The target was the DUF7674 domain-containing protein from Neisseriaceae.

Target sequence: MNYDQFLNKIKGISLISLSIDKFISEWGDDLPVMLFGEIGKTIVNNLSNFSINECNDIFAYIEEGMLSGEELLKNCIATGLLESMYNSSQKENNWLNINNMLDPLSRQYVDEWINIGE

Starting nanobody binder, numbered sequentially along its chain: QVQLQESGGGLVQPGGSLRLSCAASGFTSGRYQMYWVRQAPEKGLEWVSTISWLPYYPYYKDSVKGRFTVSRDNAKNTLYLQMNSLKPEDAAQYYCATEDYSGDLTLYRGQGTQVTVSS

The predicted pose of the binder on its target:
Amino acid sequence: MNYDQFLNKIKGISLISLSIDKFISEWGDDLPVMLFGEIGKTIVNNLSNFSINECNDIFAYIEEGMLSGEELLKNCIATGLLESMYNSSQKENNWLNINNMLDPLSRQYVDEWINIGE
Amino acid sequence: QVQLQESGGGLVQPGGSLRLSCAASGFTSGRYQMYWVRQAPEKGLEWVSTISWLPYYPYYKDSVKGRFTVSRDNAKNTLYLQMNSLKPEDAAQYYCATEDYSGDLTLYRGQGTQVTVSS
Repeated sequence: MNYDQFLNKIKGISLISLSIDKFISEWGDDLPVMLFGEIGKTIVNNLSNFSINECNDIFAYIEEGMLSGEELLKNCIATGLLESMYNSSQKENNWLNINNMLDPLSRQYVDEWINIGE
Repeated sequence: QVQLQESGGGLVQPGGSLRLSCAASGFTSGRYQMYWVRQAPEKGLEWVSTISWLPYYPYYKDSVKGRFTVSRDNAKNTLYLQMNSLKPEDAAQYYCATEDYSGDLTLYRGQGTQVTVSS
């Protein structure tokens, strides 16, 4: 899976597609890691607004990108999306819900990242 | 409120080196992602590199890999960009940046520092 393939999949979810379009209109299309940070923030801030099927798709796409993604996509998911999800979830007080939805590779990255500065 | 101040820009010849610094302050909490972005005249913003809070994992745009090294010193709240083998296409205003997690996406950036590569 490459960067563009991931974006095409996740843009199938309208709230995320709107957030991507707004970010690109404001900042341009050459800030890939920061765009993925916005996606992570959007997921956390709107967690209760996604359907069950949308949530399953979101977290499955994230895990597929971590498992079989090319280097750019893996870096954008890990450093951009997953780290932003953790930071945003601290404000929203919903980290336990996000953590329970993460699949094994995504969960392992965040757990390792959280504990490194401890 | 996070405050960012870049320094270390200047004029160099092709193949030369510069070291940029970004003094950061005002972090209230969290593990802030830090970025270097740049803007050439009449162009949009371009991502250069990202470094995670710890263990200082750097990521780079392909065009700068092997030439640029990002680092951070959390004790000093300082972000660095070592730029070697500079090319004319590297000439730009360089900004350090971070994200705001307050409910709106807002990239904070400093005023930037100019890098000029002559001839």

All structures and outcomes here were computed, with a prediction rather than an experiment deciding each verdict.

## Variant 1: Y57N

We begin in the binder's CDR2, where Y57N replaced a tyrosine that had no lasting contact with the target. The mutation was predicted to stabilize the complex, so this variant became the reference, the design to build on and compare against. Asn57 made no steady contact either, but binder Leu54 gained a backbone hydrogen bond to target Trp113. The benefit may have come indirectly, through the shape of the loop.

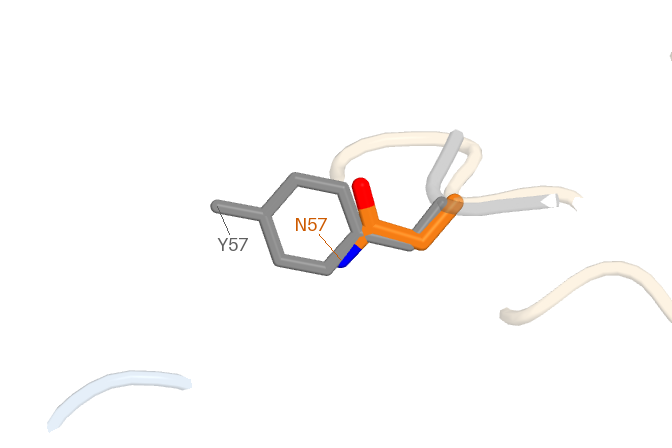
Y57N is shown with the old side chain gray and the new one orange; target residues, otherwise blue, are too distant to draw. Dashes in these pictures mark polar contacts in a single prediction; the description keeps to bonds found in a majority of the models.

## Variant 2: G103L

In CDR3, G103L replaced a glycine that only grazed target Lys41. Predicted binding was about the same, and the reference stood. Leu103 found no steady partner, so its hydrophobic bulk probably went unused. Elsewhere, binder Asp104 gained a salt bridge and a backbone hydrogen bond to Lys41, while binder Leu107 lost touch with target Phe23.

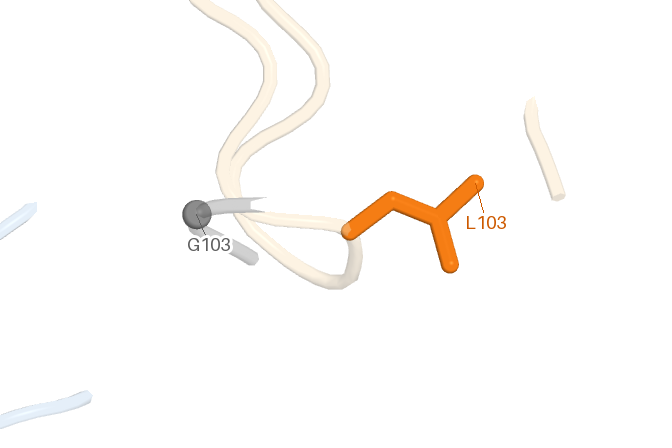
G103L is shown with the old binder laid onto the new pose and no target residue near enough to draw.

## Variant 3: R31L and W53V

R31L removed a CDR1 arginine that lay against target Trp113 and Ile114, hydrogen-bonded to their backbones, and made a backbone hydrogen bond to target Asn87. W53V shrank a CDR2 residue that merely brushed Trp113. Together they were predicted to destabilize the complex, and were dropped. Neither new residue held a steady contact. Losing arginine's reach and hydrogen-bond donors was the likelier cause, though the two mutations were not separated.

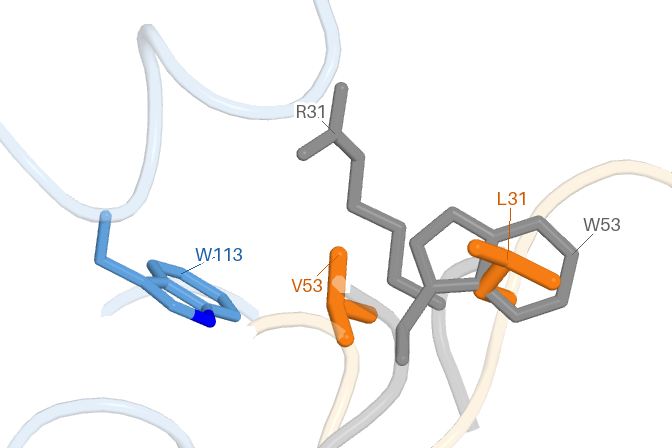
R31L and W53V appear with target Trp113, the old binder laid onto the new pose.

## Variant 4: Q33Y and Y59T

Q33Y changed a CDR1 glutamine that hydrogen-bonded to the backbone of target Thr79 and rested against Glu83. Y59T changed a CDR2 tyrosine lying on target Leu72 and Asn75. Predicted binding was far weaker, and neither was kept. The binder could not be placed reliably, leaving no new contacts to interpret. A bulky ring may have crowded position 33, but that remained a guess.

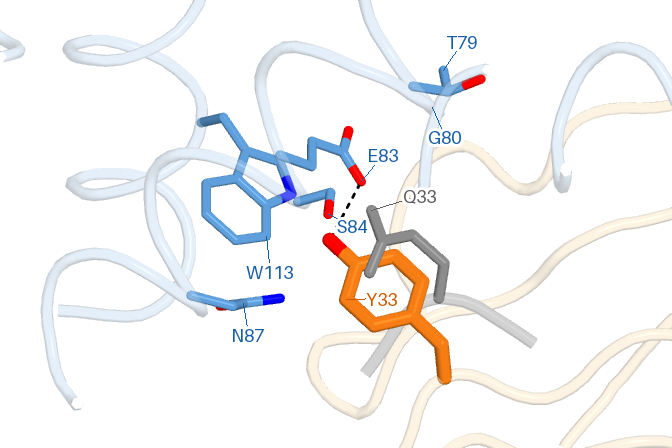
Q33Y appears with target Thr79, Gly80, Glu83, Ser84, Asn87 and Trp113.

## Variant 5: L54I and S102D

L54I altered a CDR2 leucine touching target Ile116, and S102D a CDR3 serine at the edge of target Lys91. Stronger predicted binding made this the new reference. Ile54 reached both Ile116 and Gly117 of the target, while Asp102 still hardly met Lys91. Binder Trp53 and Tyr56 also settled against the Ile116 loop as Pro55 let go. A better fit there was plausible, although the aspartate could have contributed.

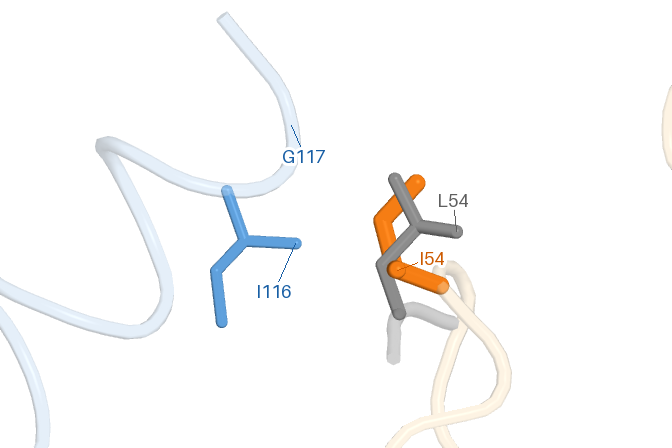
L54I is shown beside target Ile116 and Gly117.

## Variant 6: Q33N

Q33N took one carbon out of the binder glutamine that contacted target Thr79 and Glu83. This was predicted to destabilize the complex, so Gln33 stayed. Asn33 kept the bond to the Thr79 backbone and added one to Glu83, but no longer nestled against that residue, and binder Ser52 lost its own bond to Glu83. Glutamine's length apparently suited this polar network better.

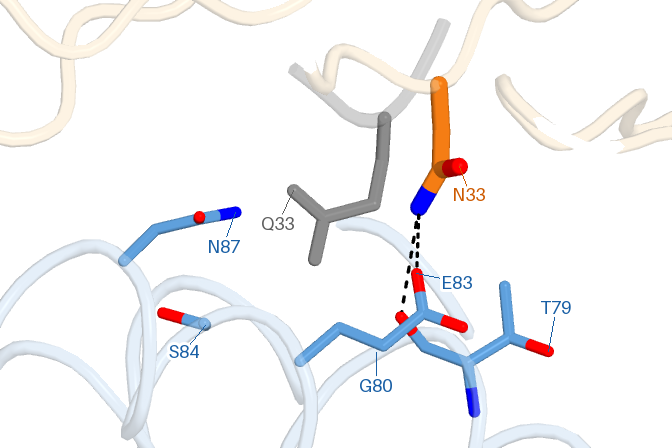
Q33N is shown among target Thr79, Gly80, Glu83, Ser84 and Asn87.

## Variant 7: Y35L

Y35L replaced the CDR1 tyrosine covering target Val33 and Met34. Predicted binding became much weaker, and the reference was unchanged. Leu35 reached only Met34, while binder Gln33 lost its contact with target Glu83 and binder Glu99 its hydrogen bond to target Ser84. Hydrophobic character alone seemed insufficient: this patch probably needed the breadth of the ring.

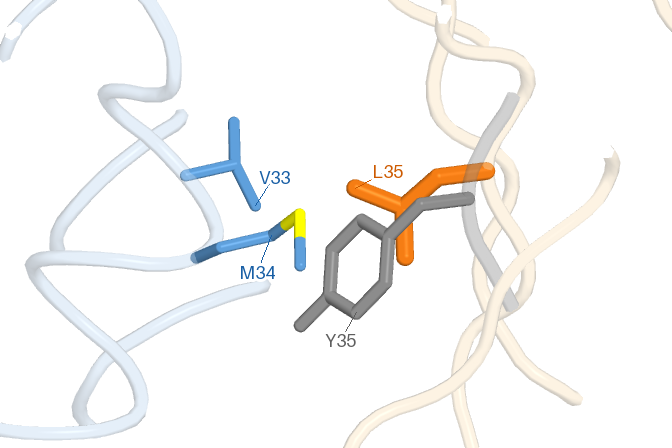
Y35L is shown against target Val33 and Met34.

## Variant 8: R31Q and Y101Q

R31Q replaced the arginine that engaged target Asn87, Trp113, Ile114 and now Gly117. Y101Q replaced a CDR3 tyrosine that lay on target Ser84 and Asn87 and hydrogen-bonded to the latter. The pair gave weaker predicted binding and was set aside. Gln31 had no steady contact, and Gln101 made only a backbone hydrogen bond to target Lys91. Both sites had lost packing, so either could have been responsible.

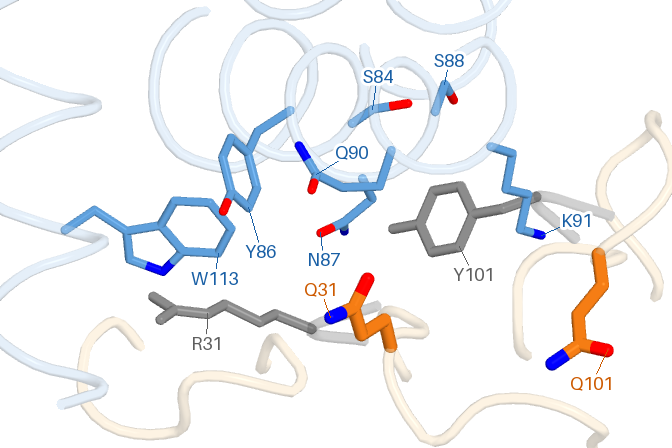
R31Q and Y101Q appear with target residues including Ser84, Asn87, Lys91 and Trp113.

## Variant 9: W53Q and T106H

Before W53Q and T106H, binder Trp53 touched target Gly117, and Thr106 in CDR3 sat against target Phe23 and Glu38. The mutations were predicted to destabilize the complex and went no further. Neither replacement maintained a contact, and binder Arg31 lost part of its hold. Histidine may have been too large for threonine's niche, though losing the tryptophan could also have mattered.

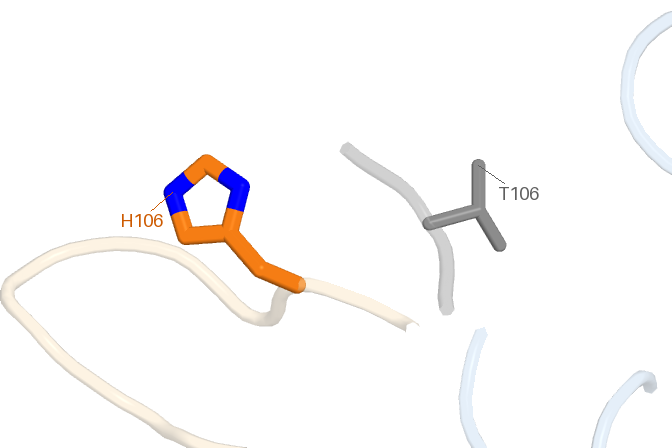
T106H is shown with the old binder laid onto the new pose and no target residue within drawing range.

## Variant 10: Y59P and E99S

Y59P removed the ring lying along target Glu71, Leu72 and Asn75. E99S removed a CDR3 glutamate that touched target Gly37 and hydrogen-bonded to Ser84, but sat near the like charge of Glu38. Predicted binding hardly moved, and the reference stayed. Pro59 retained only Asn75, and Ser99 had no steady partner. Relief from charge repulsion may have offset the lost contacts.

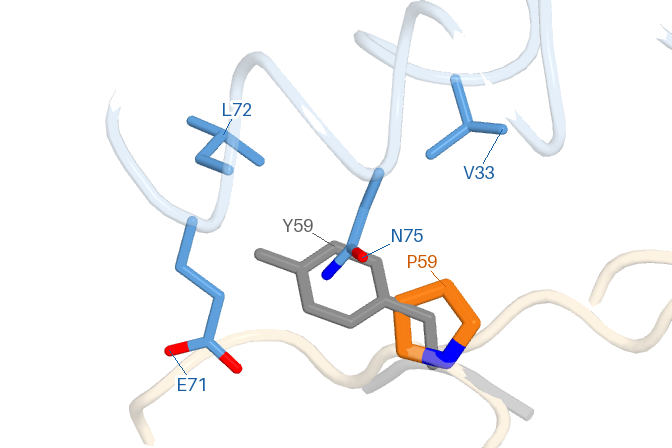
Y59P appears with target Val33, Glu71, Leu72 and Asn75.

## Variant 11: E99H and L105E

E99H changed that same glutamate near target Glu38, while L105E changed a CDR3 leucine with a backbone hydrogen bond to target Lys41. The combination was predicted to stabilize the complex and became the reference. His99 lay against target Met34 and Gly37, and Glu105 kept the backbone bond without forming a salt bridge. Binder Gln33 and Tyr101 gained hydrogen bonds to target Ser84, though Tyr101 lost one to Asn87. Removing repulsion while preserving packing was a plausible explanation, but neither mutation was tested alone.

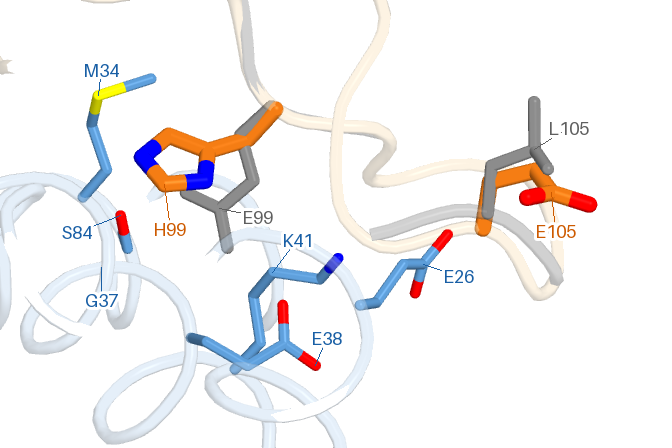
E99H and L105E appear with target Glu26, Met34, Gly37, Glu38, Lys41 and Ser84.

## Variant 12: Y32L

Y32L exchanged a CDR1 tyrosine that only skimmed target Asn87. The predicted stability of the complex was essentially unchanged, and the mutation was not adopted. Leu32 made the same glancing contact, suggesting that this ring contributed little to the interface.

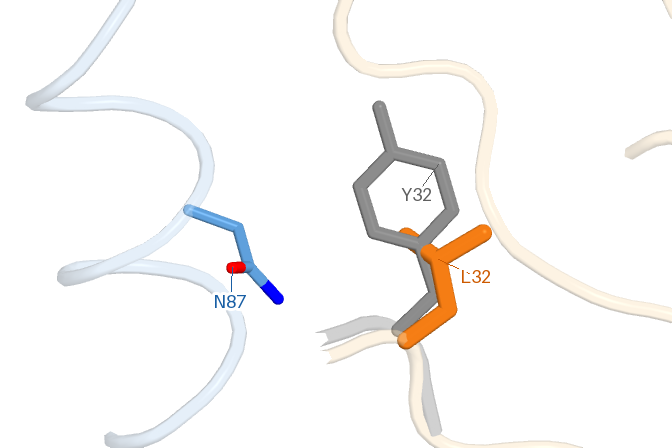
Y32L is shown near target Asn87.

## Variant 13: T50S and Y59R

In CDR2, T50S trimmed a threonine seated on target Val33 and Thr79, and Y59R replaced the tyrosine along target Glu71, Leu72 and Asn75. Far weaker predicted binding ruled the pair out. Ser50 scarcely reached Val33, and Arg59 held only Asn75, adding a hydrogen bond there. Binder Lys65 also lost its salt bridge to Glu71. The missing methyl group, the new positive charge, or both may have unsettled this region.

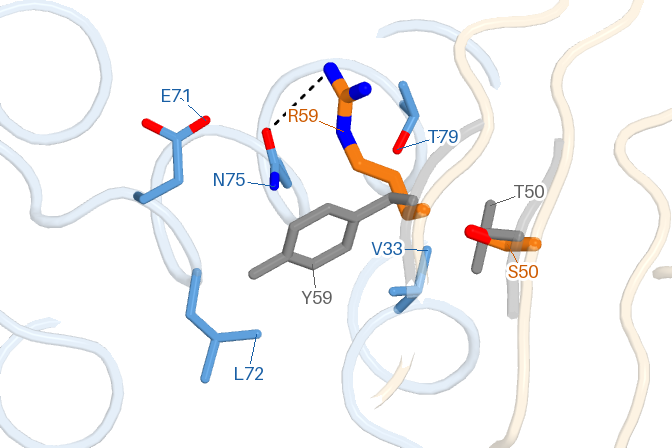
T50S and Y59R appear with target Val33, Glu71, Leu72, Asn75 and Thr79.

## Variant 14: I54N

I54N put a polar side chain in place of the isoleucine that touched target Ile116 and Gly117 and made a backbone hydrogen bond to Trp113. With predicted binding about level, Ile54 remained in the reference. Asn54 kept only the Ile116 contact, and binder Arg109 parted from target Trp27. The contacts did not explain why these losses cost so little.

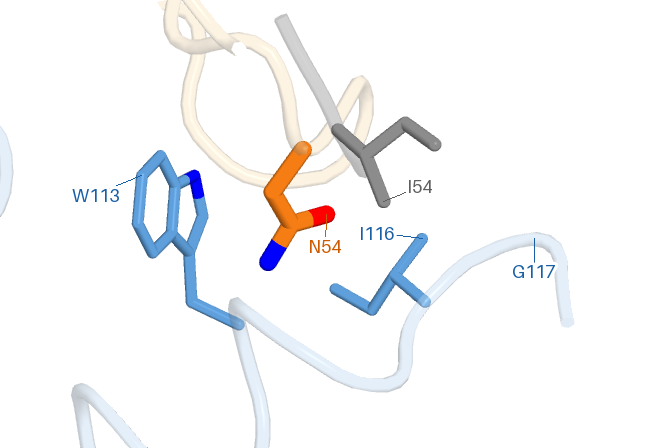
I54N is shown with target Trp113, Ile116 and Gly117.

## Variant 15: S52L and Y101H

S52L replaced a CDR2 serine hydrogen-bonded to target Glu83 and Trp113. Y101H replaced the tyrosine now spanning target Lys41, Ser84, Asn87 and Ser88. This variant was predicted to destabilize the complex severely and was discarded. Leu52 touched target Thr79 and Tyr109 but made neither of serine's bonds. His101 lost Lys41 and hydrogen-bonded to Ser88 instead of Ser84. Forcing leucine into a small polar site looked the greater disruption, although its effect was not isolated.

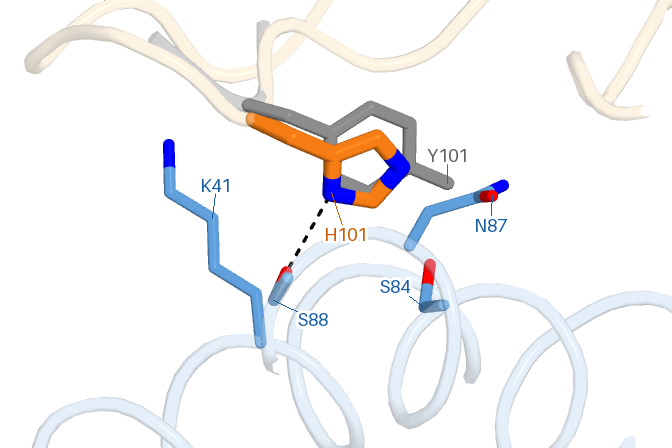
Y101H appears with target Lys41, Ser84, Asn87 and Ser88.

## Variant 16: R31I and Y101N

R31I removed the arginine on target Trp113 and Ile114, which by now also formed a salt bridge with Glu118. Y101N removed the ring stretching between target Lys41 and Ser88. Predicted binding was much weaker, so the reference held. Ile31 only brushed target Asn87, and Asn101 made just a backbone hydrogen bond to target Lys91. As in variant 8, smaller residues apparently could not reproduce the original pair's reach.

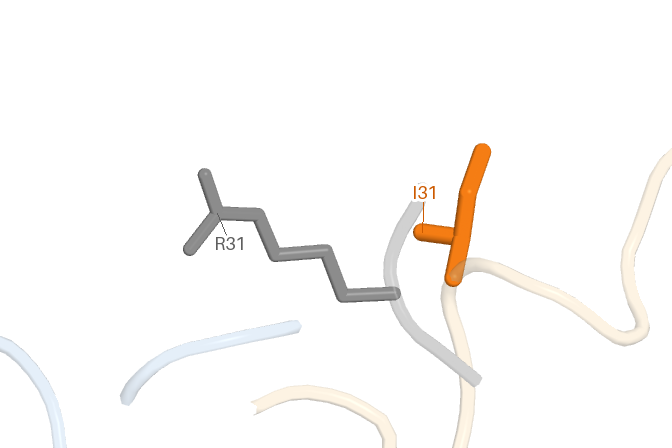
R31I is shown with the old binder laid onto the new pose and no target residue close enough to include.

## Variant 17: Y32E and Y59F

Y32E changed the binder tyrosine grazing target Asn87, and Y59F took the hydroxyl off the one along target Glu71, Leu72 and Asn75. The complex was predicted to be about as stable as before, and neither mutation was carried forward. Glu32 stayed peripheral, while Phe59 preserved all three contacts. The ring therefore seemed sufficient for that packing.

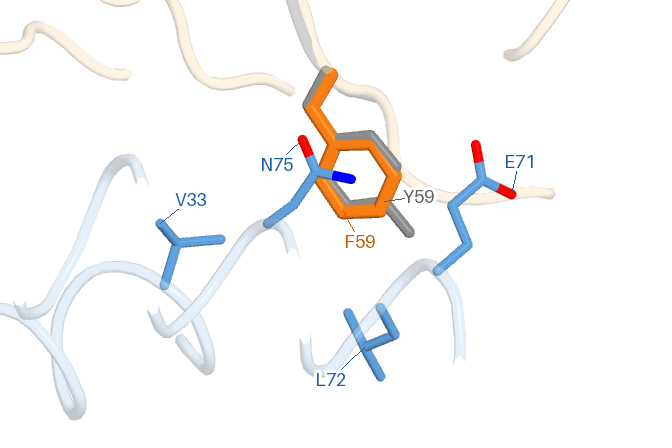
Y59F is shown beside target Val33, Glu71, Leu72 and Asn75.

## Variant 18: Y35T and T50R

Y35T shrank the tyrosine over target Val33 and Met34, and T50R enlarged the threonine on target Val33 and Thr79. They were predicted to destabilize the complex greatly and were not retained. Thr35 reached only Met34. Arg50 kept both contacts and added a hydrogen bond to the Thr79 backbone, but binder Gln33 lost its bonds to target Gly80 and Ser84. Loss of the ring probably hurt, as with Y35L, and arginine may have added crowding.

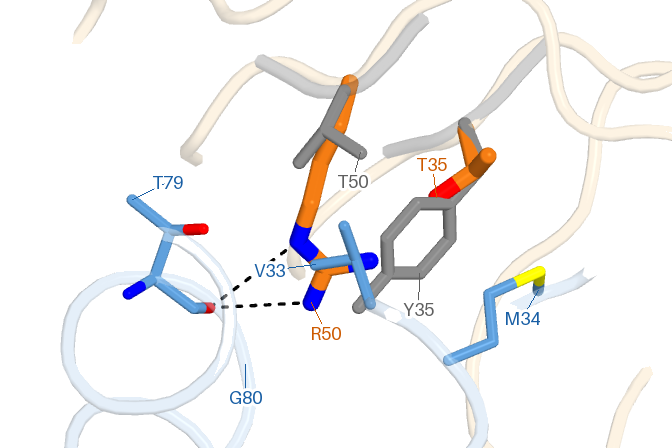
Y35T and T50R appear with target Val33, Met34, Thr79 and Gly80.

## What the predictions favored

The best design was variant 11, carrying L54I, Y57N, E99H, S102D and L105E. Its interface was modelled with confidence, and its predicted binding was far stronger than that of the start.

Final sequence: QVQLQESGGGLVQPGGSLRLSCAASGFTSGRYQMYWVRQAPEKGLEWVSTISWIPYNPYYKDSVKGRFTVSRDNAKNTLYLQMNSLKPEDAAQYYCATHDYDGDETLYRGQGTQVTVSS

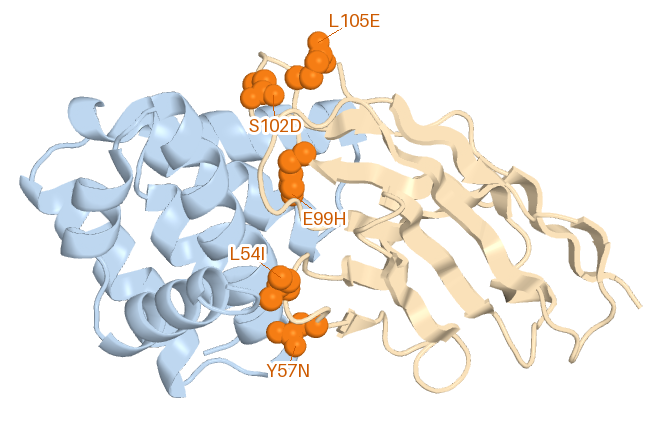
The final complex is shown with the target pale blue, the binder pale orange and the mutated side chains as orange spheres.

So what did this target want? At its hydrophobic Val33 and Met34 patch, the predictions favored a broad aromatic at binder position 35 beside a compact Thr50. Binder framework residues Val37, Leu45 and Trp47 covered the adjoining surface around target Leu31, and binder Lys61 and Lys65 paired with target Asp30 and Glu71, although none of these was mutated.

On the polar face around target Glu83 and Trp113, the predictions favored a full-length glutamine at binder position 33. Judging from paired mutations, they also favored a small hydrogen-bonding Ser52, a long, positive Arg31 and a broad Tyr101. The best design placed histidine at 99 near target Glu38, kept a small Thr106, and set Ile54 against the target's terminal loop. Binder positions 32, 54 and 59 tolerated some substitutions.

The predictions argued against shrinking the binder's Tyr35 or Gln33 and, less directly, against stripping away Arg31 and Tyr101, adding bulk at 50 or 52, or leaving a negative charge at 99 next to target Glu38.